The target is Cmr5, a CRISPR type III-B/RAMP module-associated protein from Candidatus Defluviicoccus seviourii.

Target sequence: MDNNIQLRRAKHALERVRETAKKRALVDEYLSSARGLPAEIRMNGLGQAVAMLRARGVKNKGAMALYEHVSDWMCRPNSPSPYHGKEKPEEALLDAIVGGKESAYRQAYVEIDAYLAWLKRFADAFLEKSDDARQKEAS

Starting binder sequence: MSYLEQFQEMINNATYDTKEDRIKAMEEILDFFENNDFSKEDYKSILKYLSEMIKENEGSPKAVVVKLAHQKVVAILKEMSQ

The two are predicted to dock like this:
Amino acid sequence: MDNNIQLRRAKHALERVRETAKKRALVDEYLSSARGLPAEIRMNGLGQAVAMLRARGVKNKGAMALYEHVSDWMCRPNSPSPYHGKEKPEEALLDAIVGGKESAYRQAYVEIDAYLAWLKRFADAFLEKSDDARQKEAS
Amino acid sequence: MSYLEQFQEMINNATYDTKEDRIKAMEEILDFFENNDFSKEDYKSILKYLSEMIKENEGSPKAVVVKLAHQKVVAILKEMSQ
Repeated sequence: MDNNIQLRRAKHALERVRETAKKRALVDEYLSSARGLPAEIRMNGLGQAVAMLRARGVKNKGAMALYEHVSDWMCRPNSPSPYHGKEKPEEALLDAIVGGKESAYRQAYVEIDAYLAWLKRFADAFLEKSDDARQKEAS
Repeated sequence: MSYLEQFQEMINNATYDTKEDRIKAMEEILDFFENNDFSKEDYKSILKYLSEMIKENEGSPKAVVVKLAHQKVVAILKEMSQ
């Protein structure tokens, strides 16, 4: 079961990157946000970083997609996250952080960092610079 | 056919021409690992093969996928050693 958590985390991240790759208009901000989020969490804390991402998402669909993808992983029924099992997992993360206990916050920090490591790797590899995206569309 | 031969065939039969092809290839690799409950020794053999494939495919689109798979196997092996 423990090895399956590593694979489930990576599979979820990869599928979300695959979805984003099909939506060209989302890619630039999604990739920029995915690259920045781990550092934002370290510098500002989990709650503030996620709140800032959600706020950017109000005005930018790429940032919103990243929030929804991370929220879904952290809040879905069988997530290893302390916030698992929320009714609307793609929306629930910020509310869960604000309403949660300190021990849950620390566990969530560890899990979101592990998830984002693979999300960022896949985003970097498969949502590469606009030249690659333009070439794929021209073919 | 052995698990290693199955893995090698999967890697060699996939296409890598587009980013969508490479994402699909990566997805198939993760599915393969999830479905087979490999031991530590199995993953070491897979890692050796992936190391060879990185060298053989340097600079190609296939190398992108093989490097990610290699990184994933390293992560799995580190957790198995804890």

All structures and binding effects here are computed rather than measured, so they could be mistaken.

## Candidate 1: D31N

Is D31N predicted to weaken the interaction with the target? No, it is essentially unaffected. The binder's D31, on helix 2, forms a salt bridge with the target's K11. Neutral asparagine makes a hydrogen bond instead, so the charge seems dispensable. The baseline, meaning the best design so far, remains the starting sequence.

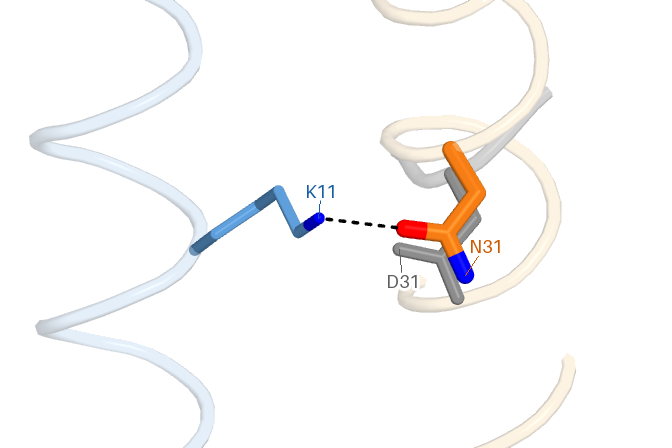
D31N beside the target's K11, with the old side chain gray, the new one orange and target residues blue. The close-ups each come from a single predicted structure, whose polar contacts are dashed; only those that persist from model to model count as bonds in the text.

## Candidate 2: L30T

In the predictions, is L30T harmful or helpful to the complex? Very harmful. The binder's L30 lies against the target's A10, K11 and L14, and with threonine there is no reliable docking arrangement. A shorter, more polar side chain probably cannot cover this greasy patch. L30 stays.

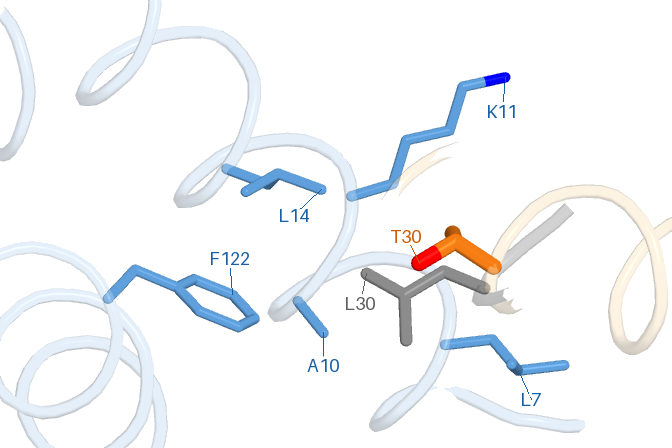
L30T with the target's L7, A10, K11, L14 and F122.

## Candidate 3: E34S

Does E34S give better predicted affinity than the baseline has? Yes. The binder's E34 rests on the target's K11 and forms a salt bridge with it, whereas serine only grazes L7 and K11. Meanwhile, the binder's E27 meets the target's L14 and moves away from the like-charged E15. That relief may outweigh the lost bridge. This candidate becomes the baseline.

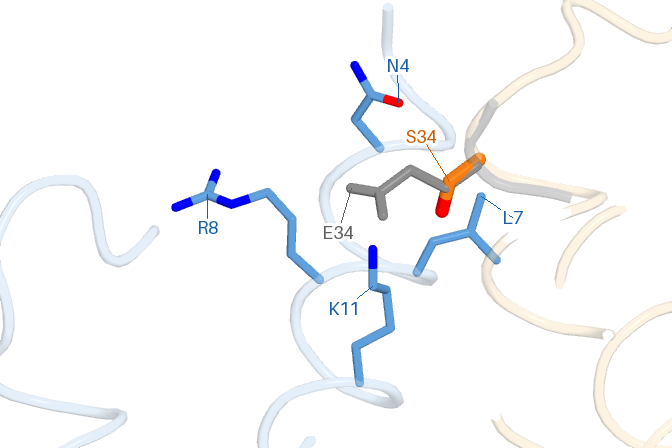
E34S with the target's N4, L7, R8 and K11.

## Candidate 4: I76V

Does I76V push the expected affinity up or down? Far down. The binder's I76, on helix 4, just brushes the target's N3 and L7, and valine keeps no steady contact. The binder's K72 also loses a hydrogen bond to the target's Q6. So large a drop suggests that isoleucine helps position its neighbors. The baseline stands.

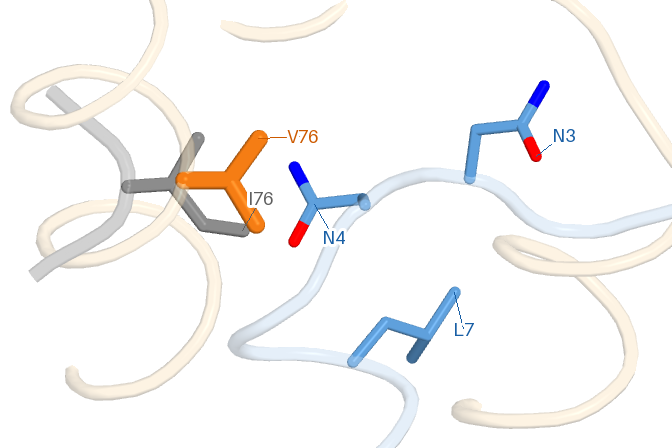
I76V with the target's N3, N4 and L7.

## Candidate 5: K19V and M26I

Is a binder with K19V and M26I likely to gain or lose affinity? It is predicted to lose a great deal. Position 19 trades a salt bridge with the target's E128 for packing on F126. The binder's M26 reaches the target's L14, F122 and F126, but isoleucine misses F122. Either change could be responsible, and the pair is dropped.

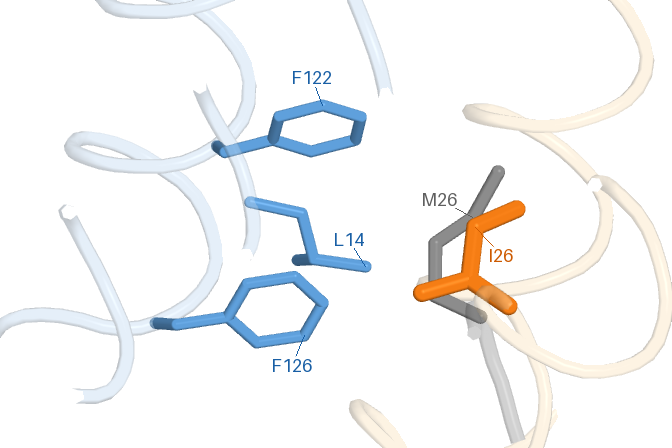
M26I with the target's L14, F122 and F126.

## Candidate 6: D31N and S45A

Do D31N and S45A together help or hurt predicted binding? They help. The binder's N31 again hydrogen-bonds to the target's K11 in place of a salt bridge, while position 45, on helix 3, has no lasting target contact as either residue. Alanine may steady that helix, but D31N was neutral only on an earlier baseline, so the credit cannot be assigned. Both are carried forward.

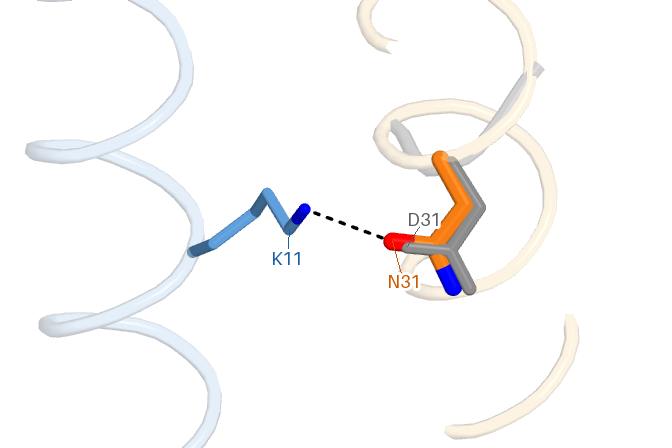
D31N with the target's K11.

## Candidate 7: I23K

Is I23K expected to weaken the interaction? Yes, severely. The binder's I23 nestles against the target's L14, R18 and F126, and the lysine variant finds no convincing placement. A positive charge probably suits neither the hydrophobic surface nor the neighboring arginine. I23 is kept.

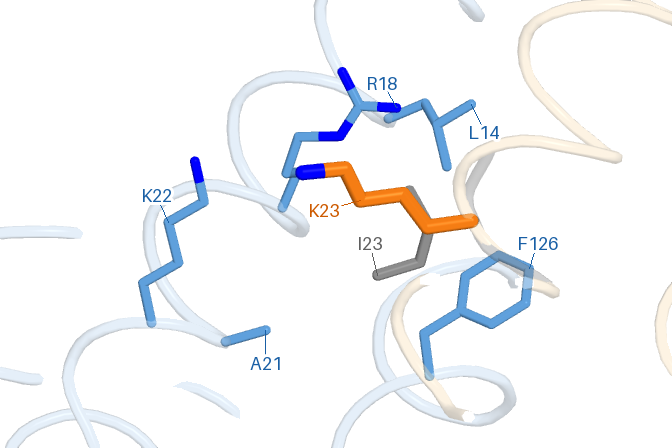
I23K laid onto the earlier design's pose, with the target's L14, R18, A21, K22 and F126.

## Candidate 8: R22K

Is R22K harmful or helpful to the modelled complex? Harmful. Both side chains are positive and both lean on the target's F126, so the contacts do not explain the loss. Arginine's broad, flat tip may suit the aromatic ring better. The binder retains R22.

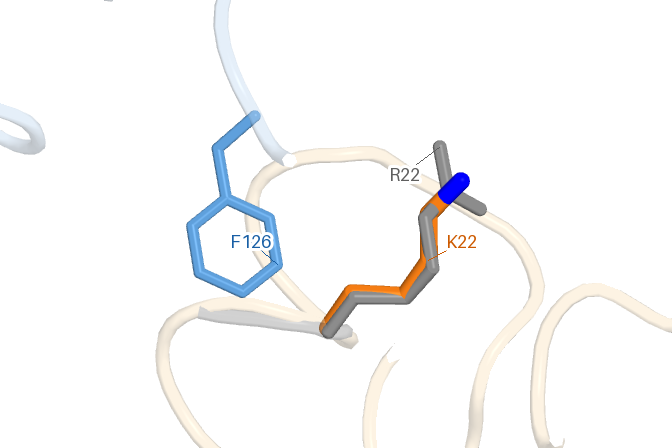
R22K with the target's F126.

## Candidate 9: M26V

Does M26V improve on the baseline's predicted affinity? No, it is far poorer. Valine still meets the target's L14 and F122 but loses F126, as does the binder's R22. The binder's L68 also leaves the target's R121. Like isoleucine, this branched residue seems unable to span the patch that long, flexible methionine covers. M26 stays.

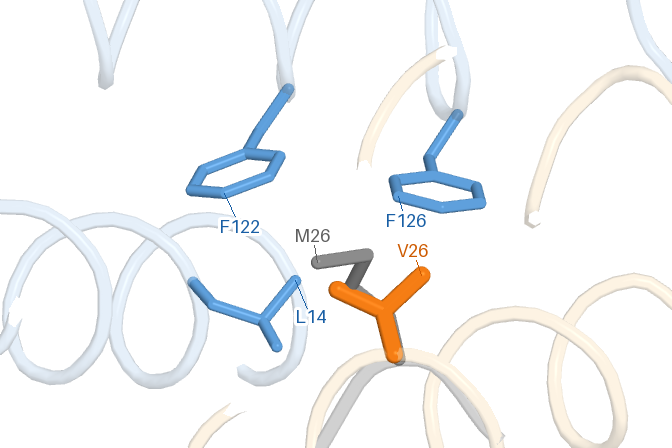
M26V with the target's L14, F122 and F126, the old binder laid onto the new pose.

## Candidate 10: Y43N and K72W

Would Y43N with K72W move the predicted affinity up or down? Neither, it seems. Binder position 43 loses a faint touch on the target's N3. At 72, lysine hydrogen-bonds to the target's Q6 and rests on W118, while tryptophan gives up the bond and spreads across Q6, L7, A10 and W118. The added packing may offset what is lost, though the two replacements could mask each other. Neither is adopted.

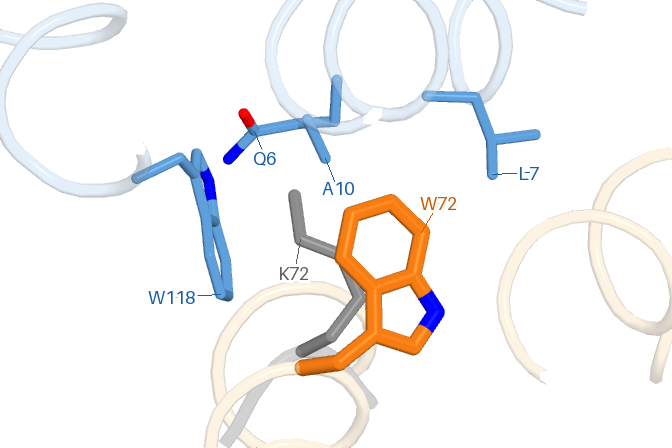
K72W with the target's Q6, L7, A10 and W118.

## Candidate 11: L68Q

Is the L68Q variant likely to gain or lose affinity? It is likely to lose heavily. The binder's L68, on helix 4, sits against the target's R121, F122, A125 and F126. Glutamine keeps all but R121, and the binder's K72 loses its bond to the target's Q6. Burying a polar amide among these largely nonpolar residues is probably costly. L68 remains.

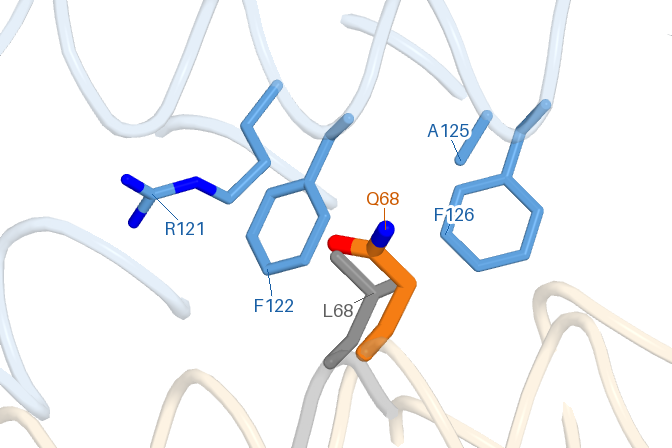
L68Q with the target's R121, F122, A125 and F126.

## Candidate 12: I76N

Does I76N help or hurt in the predictions? It hurts badly. Isoleucine skims the target's N3, Q6 and L7, whereas asparagine hydrogen-bonds to N4. Despite some new contacts nearby, the binder's I23 loses the target's L14 and its K72 loses the bond to Q6. As with valine, the effect spreads, again suggesting a supporting role for I76. The baseline is unchanged.

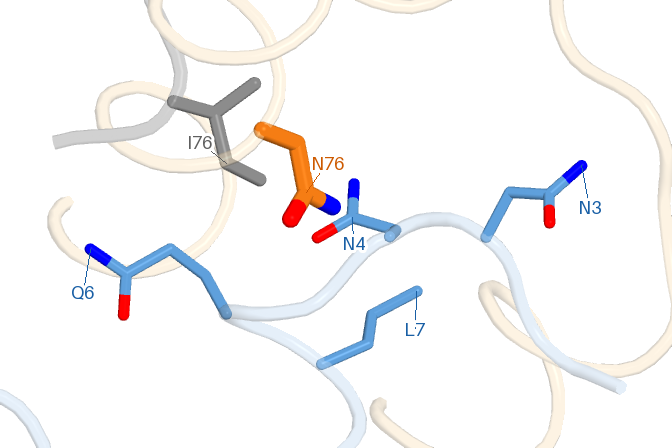
I76N with the target's N3, N4, Q6 and L7.

## Candidate 13: K19V

Does K19V alone weaken the modelled interaction? No, it tightens. In this baseline the binder's K19 lies on the target's F126, and valine does too, perhaps offering the ring a more suitable nonpolar partner. The binder's V64 also gains contact with the target's A125. This points to M26I as the likely problem in candidate 5. K19V joins the baseline.

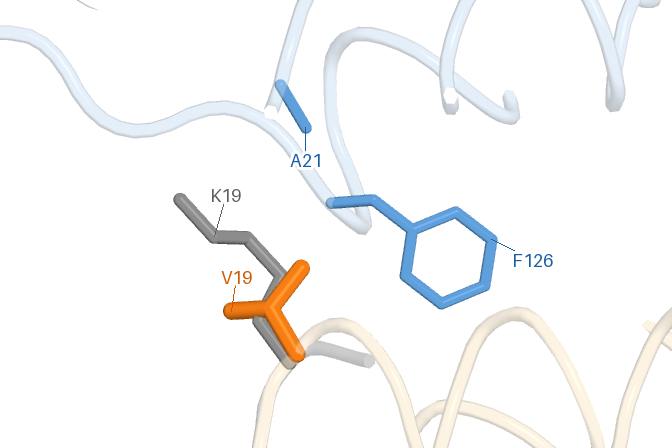
K19V with the target's A21 and F126.

## Candidate 14: I23Q and I76L

Are I23Q and I76L together predicted to be harmful or helpful? Very harmful. The binder's Q23 keeps the target's R18 and F126, and hydrogen-bonds to R18, but loses L14. The binder's E20 also loses its salt bridge to R18, while its L76 settles more firmly on the target's L7. Both positions have proved sensitive, so neither can be singled out. The pair is set aside.

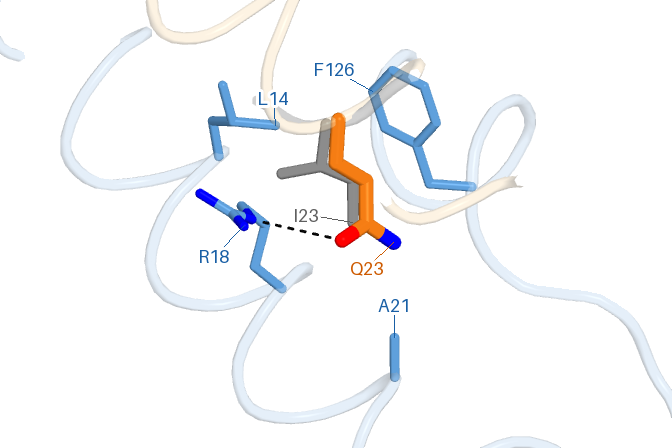
I23Q with the target's L14, R18, A21 and F126.

## Candidate 15: R22S and F33H

Do R22S and F33H give better expected affinity than the baseline has? No, far poorer. The binder's R22 covers the target's F126 and its F33 covers L7, and with both replaced no dependable pose emerges. Smaller, more polar surfaces at opposite ends of helix 2 may loosen its hold, though their separate effects are unknown. Neither is kept.

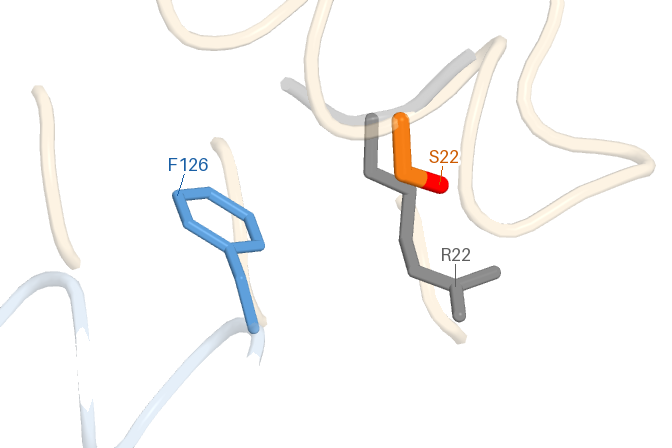
R22S laid onto the earlier design's pose, with the target's F126.

## Candidate 16: S34N and A75F

Do S34N and A75F send the predicted affinity up or down? Sharply down. In this baseline the binder's S34 touches the target's L7 and hydrogen-bonds to K11, while asparagine only grazes N4, L7 and K11. At binder position 75, phenylalanine presses on the target's W118 and R121, where alanine hardly reached Q6 and W118. The lost bond or the added bulk could be the cause. The baseline stands.

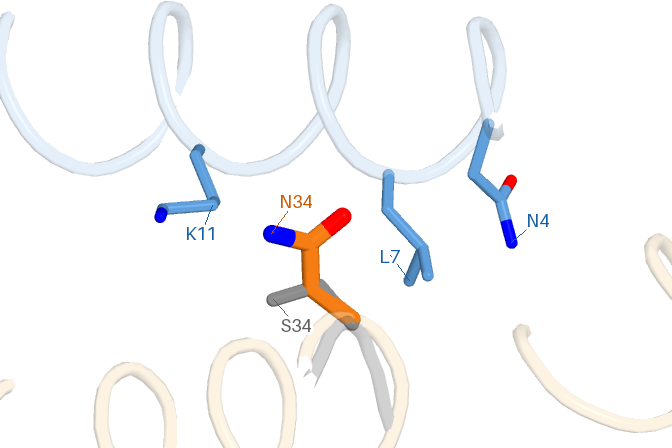
S34N with the target's N4, L7 and K11.

## The resulting design

The best design is candidate 13, which carries K19V, D31N, E34S and S45A and is predicted to bind far better than the starting binder.

Final binder sequence: MSYLEQFQEMINNATYDTVEDRIKAMEEILNFFSNNDFSKEDYKAILKYLSEMIKENEGSPKAVVVKLAHQKVVAILKEMSQ

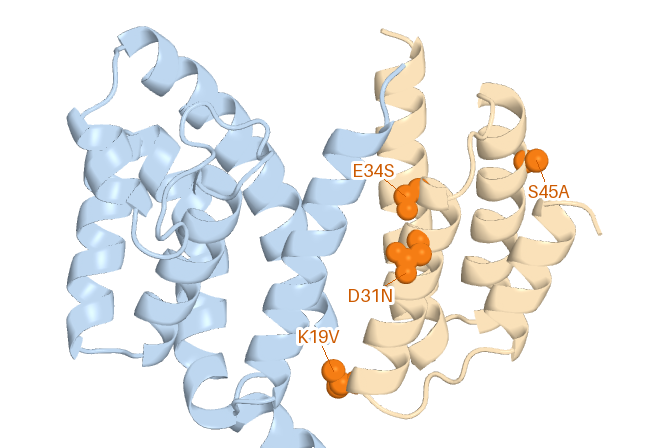
The whole final complex, with the target pale blue, the binder pale orange and side chains that differ from the start as orange spheres.

## What this target wants

The predictions favor a nonpolar core on binder helices 2 and 4, covering the target's A10, L14, F122 and F126. It needs isoleucine's greasy bulk at 23, methionine's reach at 26, and leucine at 30 and 68. Around it, valine at 19 and arginine at 22 suit the target's F126, and the binder's F33 covers L7. Isoleucine is favored at 76 despite its light contact.

At the rim, the target's K11 is well served by neutral hydrogen-bond partners, the binder's N31 and S34. The binder's E20 and E27 pair with the target's R18, while its K72 and E79 bond to Q6, although these acidic residues are never varied.

The predictions argue against polar or charged residues in the core, shorter branched ones at 26, and valine or asparagine at 76. A new hydrogen bond or extra contact does not by itself signal better predicted binding.